The target is a cupin type-2 domain-containing protein.

Target sequence: MRFTGYVFASLLLVSPWTLADEHPASVRLESLLKADKSWDGTRYTHYPSGQPELSVVKITLPPHASLPWHQHAAPNAAYVLSGELTVEKKADGKKLTLRKGEVLPEMVGEIHRGHSGAEPVELIVFYAGQADAPLSTAE

Starting binder sequence: DELLFEVKARDGNRRLSASVVRDEDGEEMFELETLNETLGIGIVQEAPKTEEGMEMIVQTLEDAEVDPDVIDTLRNTIQEALNQ

Predicted starting complex, target first:
């Protein structure tokens, strides 16, 4: 006669409040960016004419870091996931500071830079680019 | 800024440059440049020329998952040059 007796109890009462509190009742839609102009007011003119290649990248700037003076050939938009990004246009010194949740409609064909201060910055950037082209070109 | 010393390395698709630079005011700083060659995206970080500033540069490389042997080479080469 071989019996292994065991007793287990569900020691954790699953709280119905934890399971029920966080589901949405309906679909939500939030527009984060709809722009035909870059942040400096210049109108976008066209997408690149080569073979389309979409890119979404996560860029992490450590403290005291920069995306140095550069330009893009393709329209792009940057979502600030965390931290505070400051962008600057070289031609006239215009600046814009963006915080978590804000979206930058970036300039095309204009030299600019972005930088972090004492705190890191995380960005999600979408580029409407073309195959075999770099996403950025140094000035 | 004036370049005083530079160490270059490669980690996969990334080109790395760690350097000591001097600004217009004569202040010396560490500078880390990271270029992702696949994406064409460069990042430049500055840090004070101190042990703490070196730790910031090393932390950035570790957070980016750079090969530890590459990190050690960059750190040791700069430290040796600064002891001259």
């Amino acid at each position: 006669m071989r019996f292994t007796g065991y007793v287990f109890a569900s020691l954790l009462l699953v709280s119905p409040w934890t399971l029920a509190d966080e589901h949405p009742a309906s679909v939500r839609l939030e527009s984060l960016l709809k722009a035909d102009k870059s942040w400096d007011g210049t109108r976008y003119t066209h997408y690149p004419s080569g073979q389309p290649e979409l890119s979404v990248v996560k860029i992490t700037l450590p403290p005291h870091a920069s995306l140095p003076w550069h330009q893009h050939a393709a329209p792009n938009a940057a979502y600030v996931l965390s931290g505070e990004l400051t962008v600057e246009k070289k031609a006239d010194g215009k600046k814009l500071t963006l915080r978590k949740g804000e979206v930058l409609p970036e300039m095309v064909g204009e030299i600019h830079r972005g930088h972090s201060g004492a705190e890191p910055v995380e960005l999600i950037v979408f580029y409407a680019g073309q195959a075999d082209a770099p996403l950025s070109t140094a000035e | 800024d004036e370049l005083l010393f530079e160490v270059k390395a490669r980690d996969g698709n990334r080109r790395l440059s760690a350097s000591v630079v001097r600004d217009e005011d004569g202040e010396e700083m560490f500078e880390l440049e990271t270029l992702n060659e696949t994406l064409g995206i460069g990042i430049v970080q500055e840090a004070p020329k101190t042990e703490e500033g070196m730790e910031m540069i090393v932390q950035t490389l570790e957070d980016a998952e750079v090969d530890p042997d590459v990190i050690d080479t960059l750190r040791n080469t700069i430290q040796e040059a600064l002891n001259q």

All structures and binding effects described here are computed predictions, not measurements.

Q: What does I43L do in the binder's fourth strand?

A: It is predicted to weaken binding greatly. I43 rests against the target's L61, whereas the leucine variant cannot be placed reliably on the target. The two side chains are equally large and hydrophobic, so shape may matter: isoleucine branches at the beta carbon, which suits a strand. The starting design remains the parent sequence.

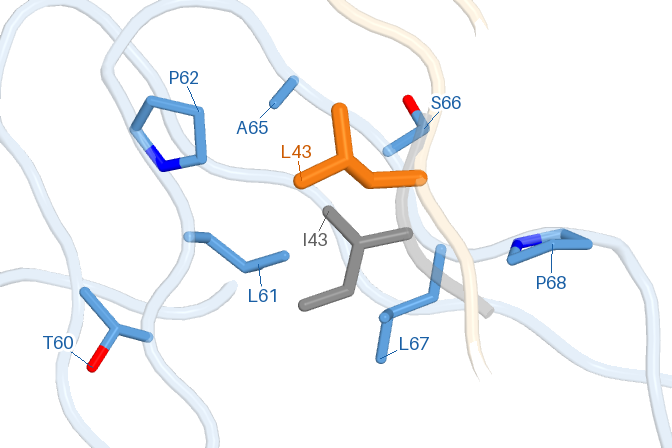
I43L near target L61, with the old side chain in gray, the new one in orange and target residues in blue. Here and below, any dashes link polar atoms that lie close in one sampled model; some don't hold up in repeat predictions, and the text doesn't count them.

Q: How does E46L fare, further along that strand?

A: The modelled interaction gets weaker. Binder E46 makes a backbone-to-backbone hydrogen bond with target H64, and leucine keeps it, so the contacts do not explain the loss.

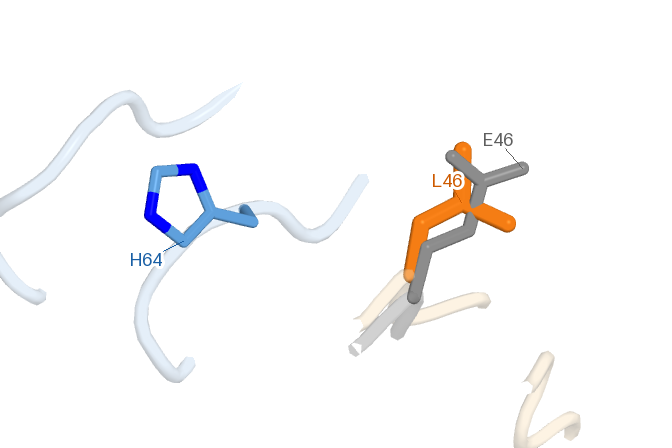
E46L beside target H64.

Q: What about the neighbouring mutation Q45W?

A: Predicted affinity decreases sharply. Binder Q45 lies against target P62 and A65 and hydrogen-bonds to the backbone of P63. With tryptophan, no convincing binding arrangement emerges. Its rigid rings probably cannot reproduce the fit of glutamine's slim chain and polar tip.

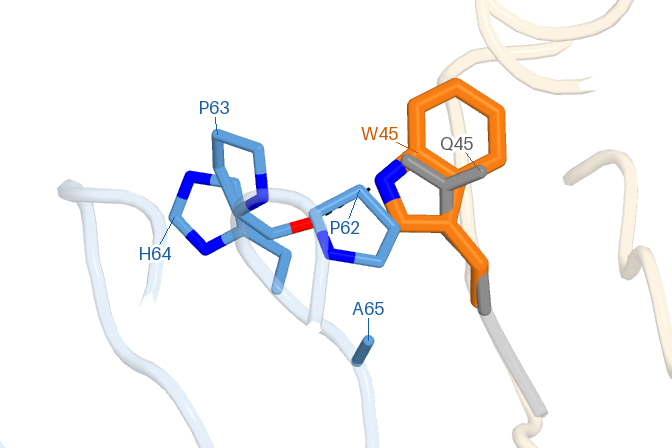
Q45W with target P62, P63, H64 and A65.

Q: What happens with I41E, in the loop before the strand?

A: The predicted effect is strongly negative. Binder I41 nestles against target I59 and L135, and with glutamate the complex becomes uncertain. A charge among these hydrophobic side chains would likely give up water without finding a partner.

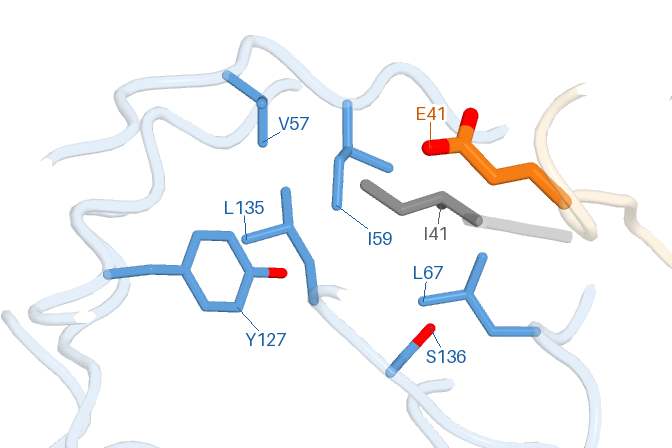
I41E with target residues including I59, L67 and L135.

Q: How does the binder's first helix respond to T60W?

A: Modelled binding becomes much weaker. Binder T60 touches target P62, while the tryptophan variant has no dependable placement. A spot that accommodates threonine may lack room for so large a side chain.

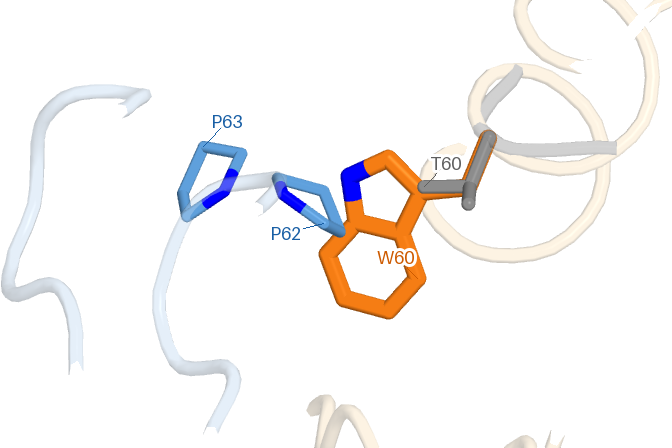
T60W, laid onto the earlier design's pose, near target P62 and P63.

Q: What does an aromatic ring do in E46F?

A: It is predicted to weaken binding severely. The parent sequence has the backbone bond from E46 to target H64, but this variant finds no well-defined position on the target. Since that bond uses no side-chain atoms, the cause is unclear.

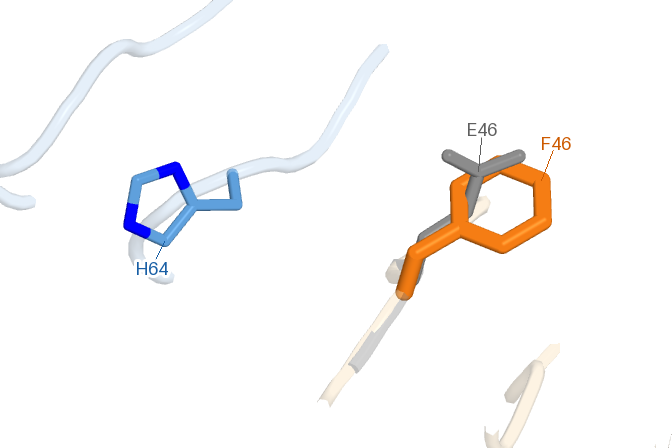
E46F beside target H64.

Q: What follows from L39V in the binder's loop?

A: Predicted affinity falls steeply. Binder L39 leans on target V57 and L135 and shares a backbone hydrogen bond with L135. Valine leaves the docking uncertain, perhaps because it is one carbon shorter and cannot reach across this hydrophobic patch.

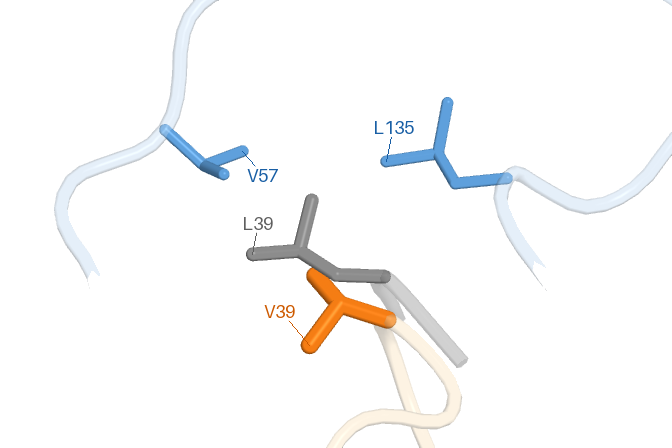
L39V with target V57 and L135.

Q: And E46Q, which removes a charge but keeps the shape?

A: The modelled interaction gets far weaker. Glutamine could in principle keep the backbone bond to target H64, yet no reliable complex forms. The known contacts give no reason for such a large response.

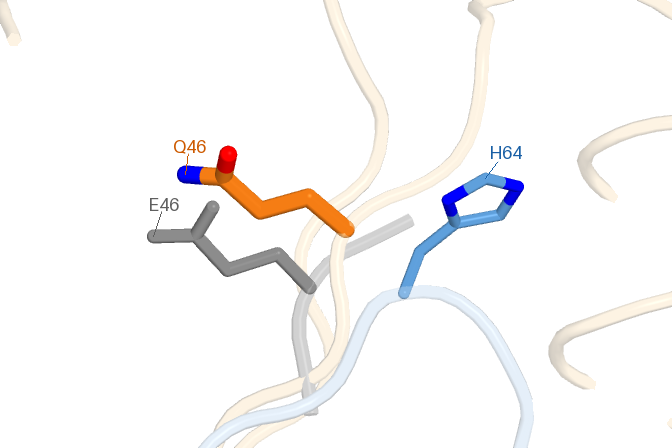
E46Q beside target H64.

Q: What is the effect of K49V, in the loop after the strand?

A: The predicted effect is heavily negative. Neither lysine nor valine at binder position 49 touches the target consistently, so any explanation is indirect. The mutation might disturb the loop's shape or the binder's charge balance.

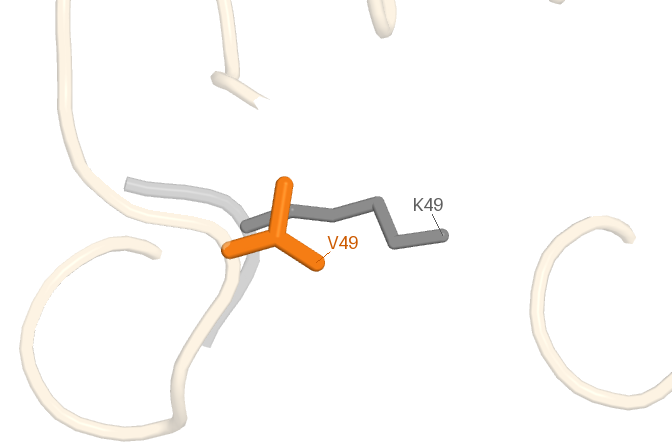
K49V, with no target residue close enough to be drawn.

Q: What does T60S do in the helix?

A: It is predicted to weaken binding. Binder S60 still meets target P62, but lacks threonine's methyl group and may cover the proline ring less well. Together with the tryptophan result, this suggests that threonine's size suits the spot.

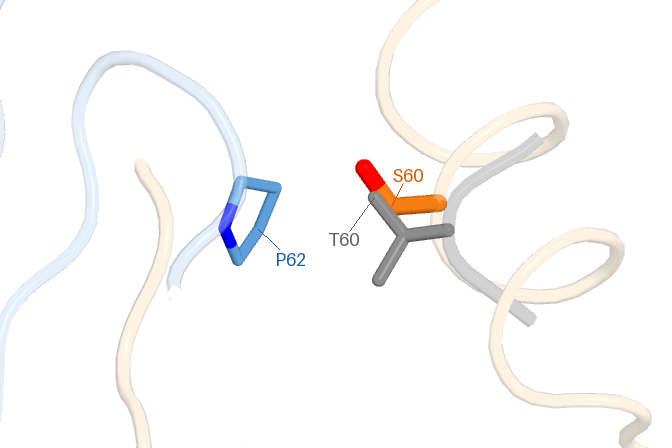
T60S beside target P62.

Q: How does I41Y fare in the loop?

A: Predicted affinity decreases greatly. The contacts of binder I41 with target I59 and L135 give way to an unresolved binding arrangement. Tyrosine is bulky and has a polar tip, so this result and the glutamate one both point to a preference for a compact, nonpolar side chain.

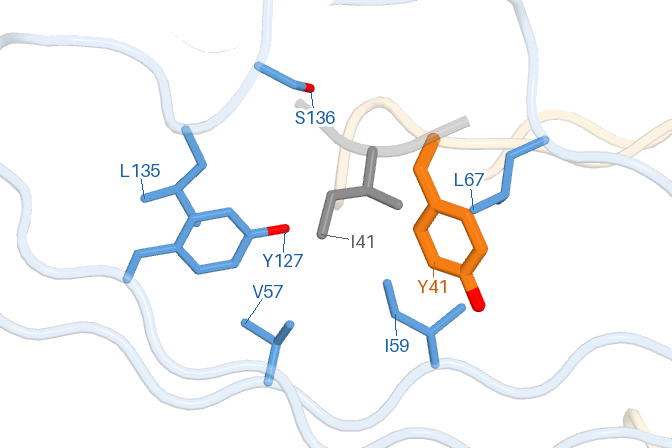
I41Y with target residues including I59, L135 and Y127.

Q: What happens with G42P, just before the strand?

A: The modelled interaction gets stronger. Binder glycine and proline alike only graze target S66, L67 and P68, and the contact changes lie nearby. Binder L39 trades its packing on V57 and L135 for I59 and gains a backbone hydrogen bond to S136. Binder I41 shifts from I59 to L67.

Proline restricts the backbone where glycine leaves it flexible, so it may hold the loop in a shape that seats these neighbours better. G42P joins the parent sequence for the steps that follow.

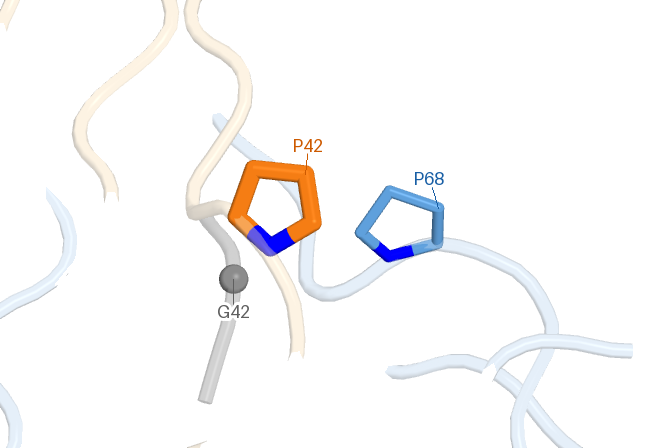
G42P beside target P68.

Q: What does V44E do to this new parent sequence?

A: The predicted effect is strongly negative. Binder V44 forms a backbone hydrogen bond with target S66 and presses against P68. Glutamate keeps the bond but loses the packing, which suggests that pairing backbones is not enough here and that the proline ring needs a nonpolar partner.

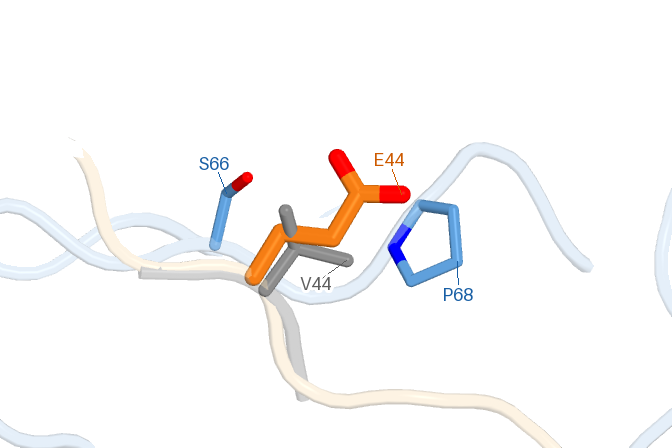
V44E with target S66 and P68.

Q: What about the same charge one position earlier, in I43E?

A: It is predicted to weaken binding drastically. Binder I43 contacts target L61, and the glutamate variant settles into no trustworthy position. Glutamate offers neither a hydrophobic tip nor a beta branch. With the leucine result, this implies a need for both isoleucine's chemistry and its shape.

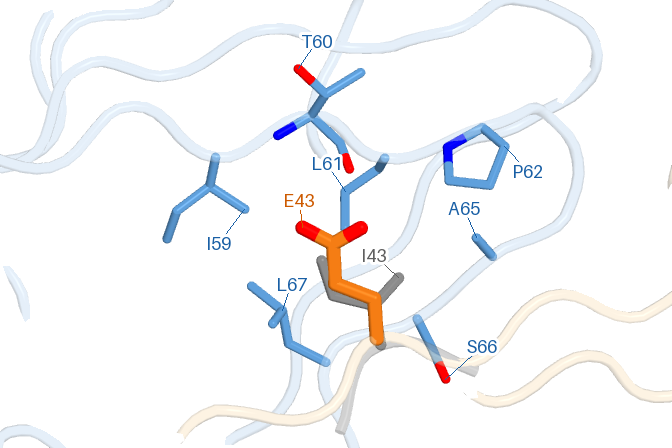
I43E, laid onto the earlier design's pose, near target I59, L61 and L67.

Q: How does Q45M fare?

A: Predicted affinity drops a long way. Binder M45 still touches target P62, but loses glutamine's contact with A65 and its hydrogen bond to the P63 backbone. Binder M56 also loses its contact with target H64. Like tryptophan, methionine lacks the amide that probably anchors this part of the strand.

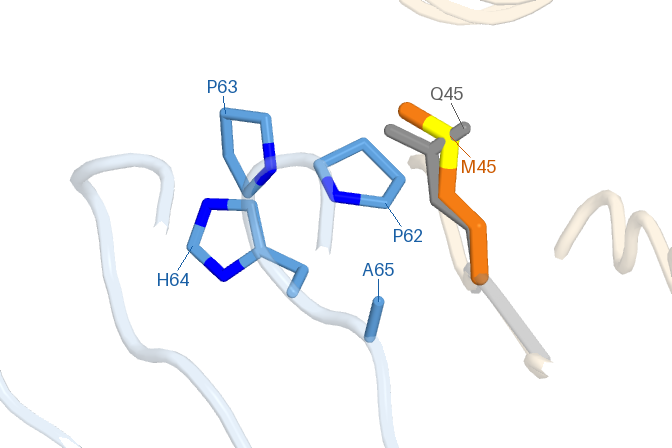
Q45M with target P62, P63, H64 and A65.

Q: What is the result of E46Y?

A: Modelled binding gets much weaker. Binder Y46 retains the backbone bond to target H64 and adds no new contact. Both aromatic residues tried here do poorly, though the contacts do not reveal why.

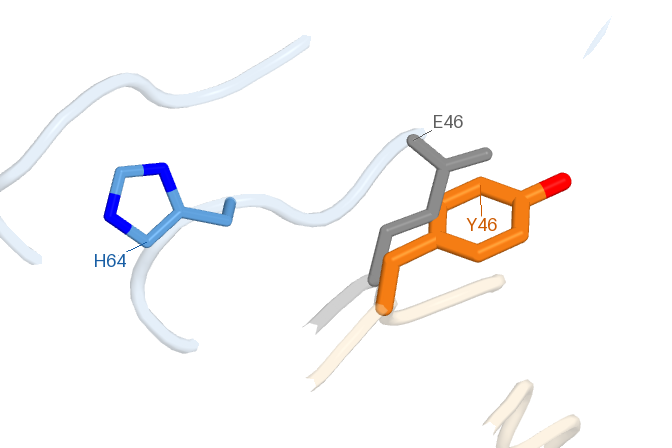
E46Y beside target H64.

Q: And what does E46V do?

A: It is predicted to strengthen binding. Binder V46 makes the same backbone bond to target H64 as glutamate, so no new contact at this position accounts for the gain. Valine's small, beta-branched side chain may steady the strand, a shape that leucine, phenylalanine, glutamine and tyrosine all lack. Of those four, however, only tyrosine is tried alongside P42. E46V is kept.

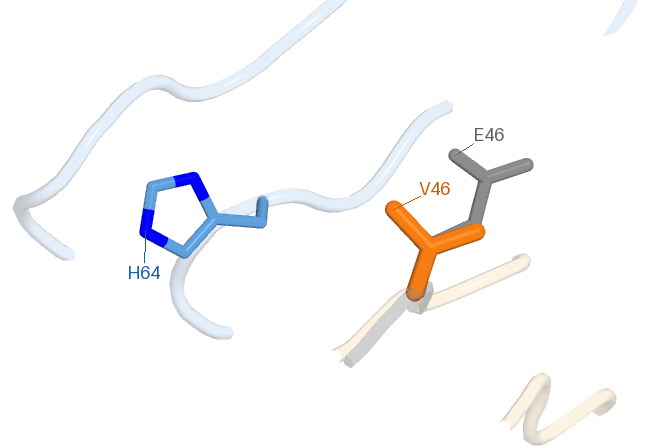
E46V beside target H64.

The best design overall carries G42P and E46V. Its predicted binding is far stronger than that of the starting design, and its interface is modelled with confidence.

Final binder sequence: DELLFEVKARDGNRRLSASVVRDEDGEEMFELETLNETLGIPIVQVAPKTEEGMEMIVQTLEDAEVDPDVIDTLRNTIQEALNQ

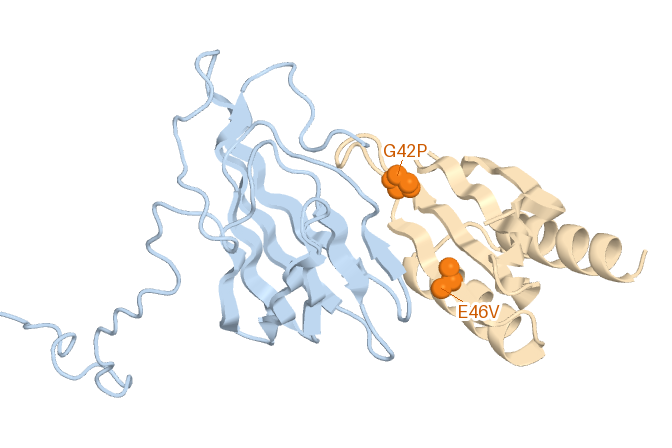
The whole final complex, with the target in pale blue, the binder in pale orange and the side chains that differ from the start as orange spheres.

So what does this target want from a binder? The predictions favor a strand that pairs its backbone with the target, from binder V44 to S66 and from V46 to H64. Along that strand, they favor isoleucine at 43 against target L61, a nonpolar valine at 44 against P68, and a compact valine at 46. Position 45 does best with glutamine, which fits against P62 and A65 while bonding to the P63 backbone.

In the preceding loop, they favor proline at 42, which in the final design rests on target P68, and aliphatic side chains at 39 and 41. There, binder L39 meets I59 and bonds to S136, while I41 contacts L67, H70, S136 and A138. From the helix, binder M56 covers target H64, and T60 suits P62 better than the smaller or larger residue tried.

The predictions disfavor negative charge at 41, 43 and 44, aromatic bulk at 41, 45, 46 and 60, and loss of the amide at 45. Even modest swaps such as L39V, I43L and E46Q are costly in the models, as is K49V at a position with no stable target contact.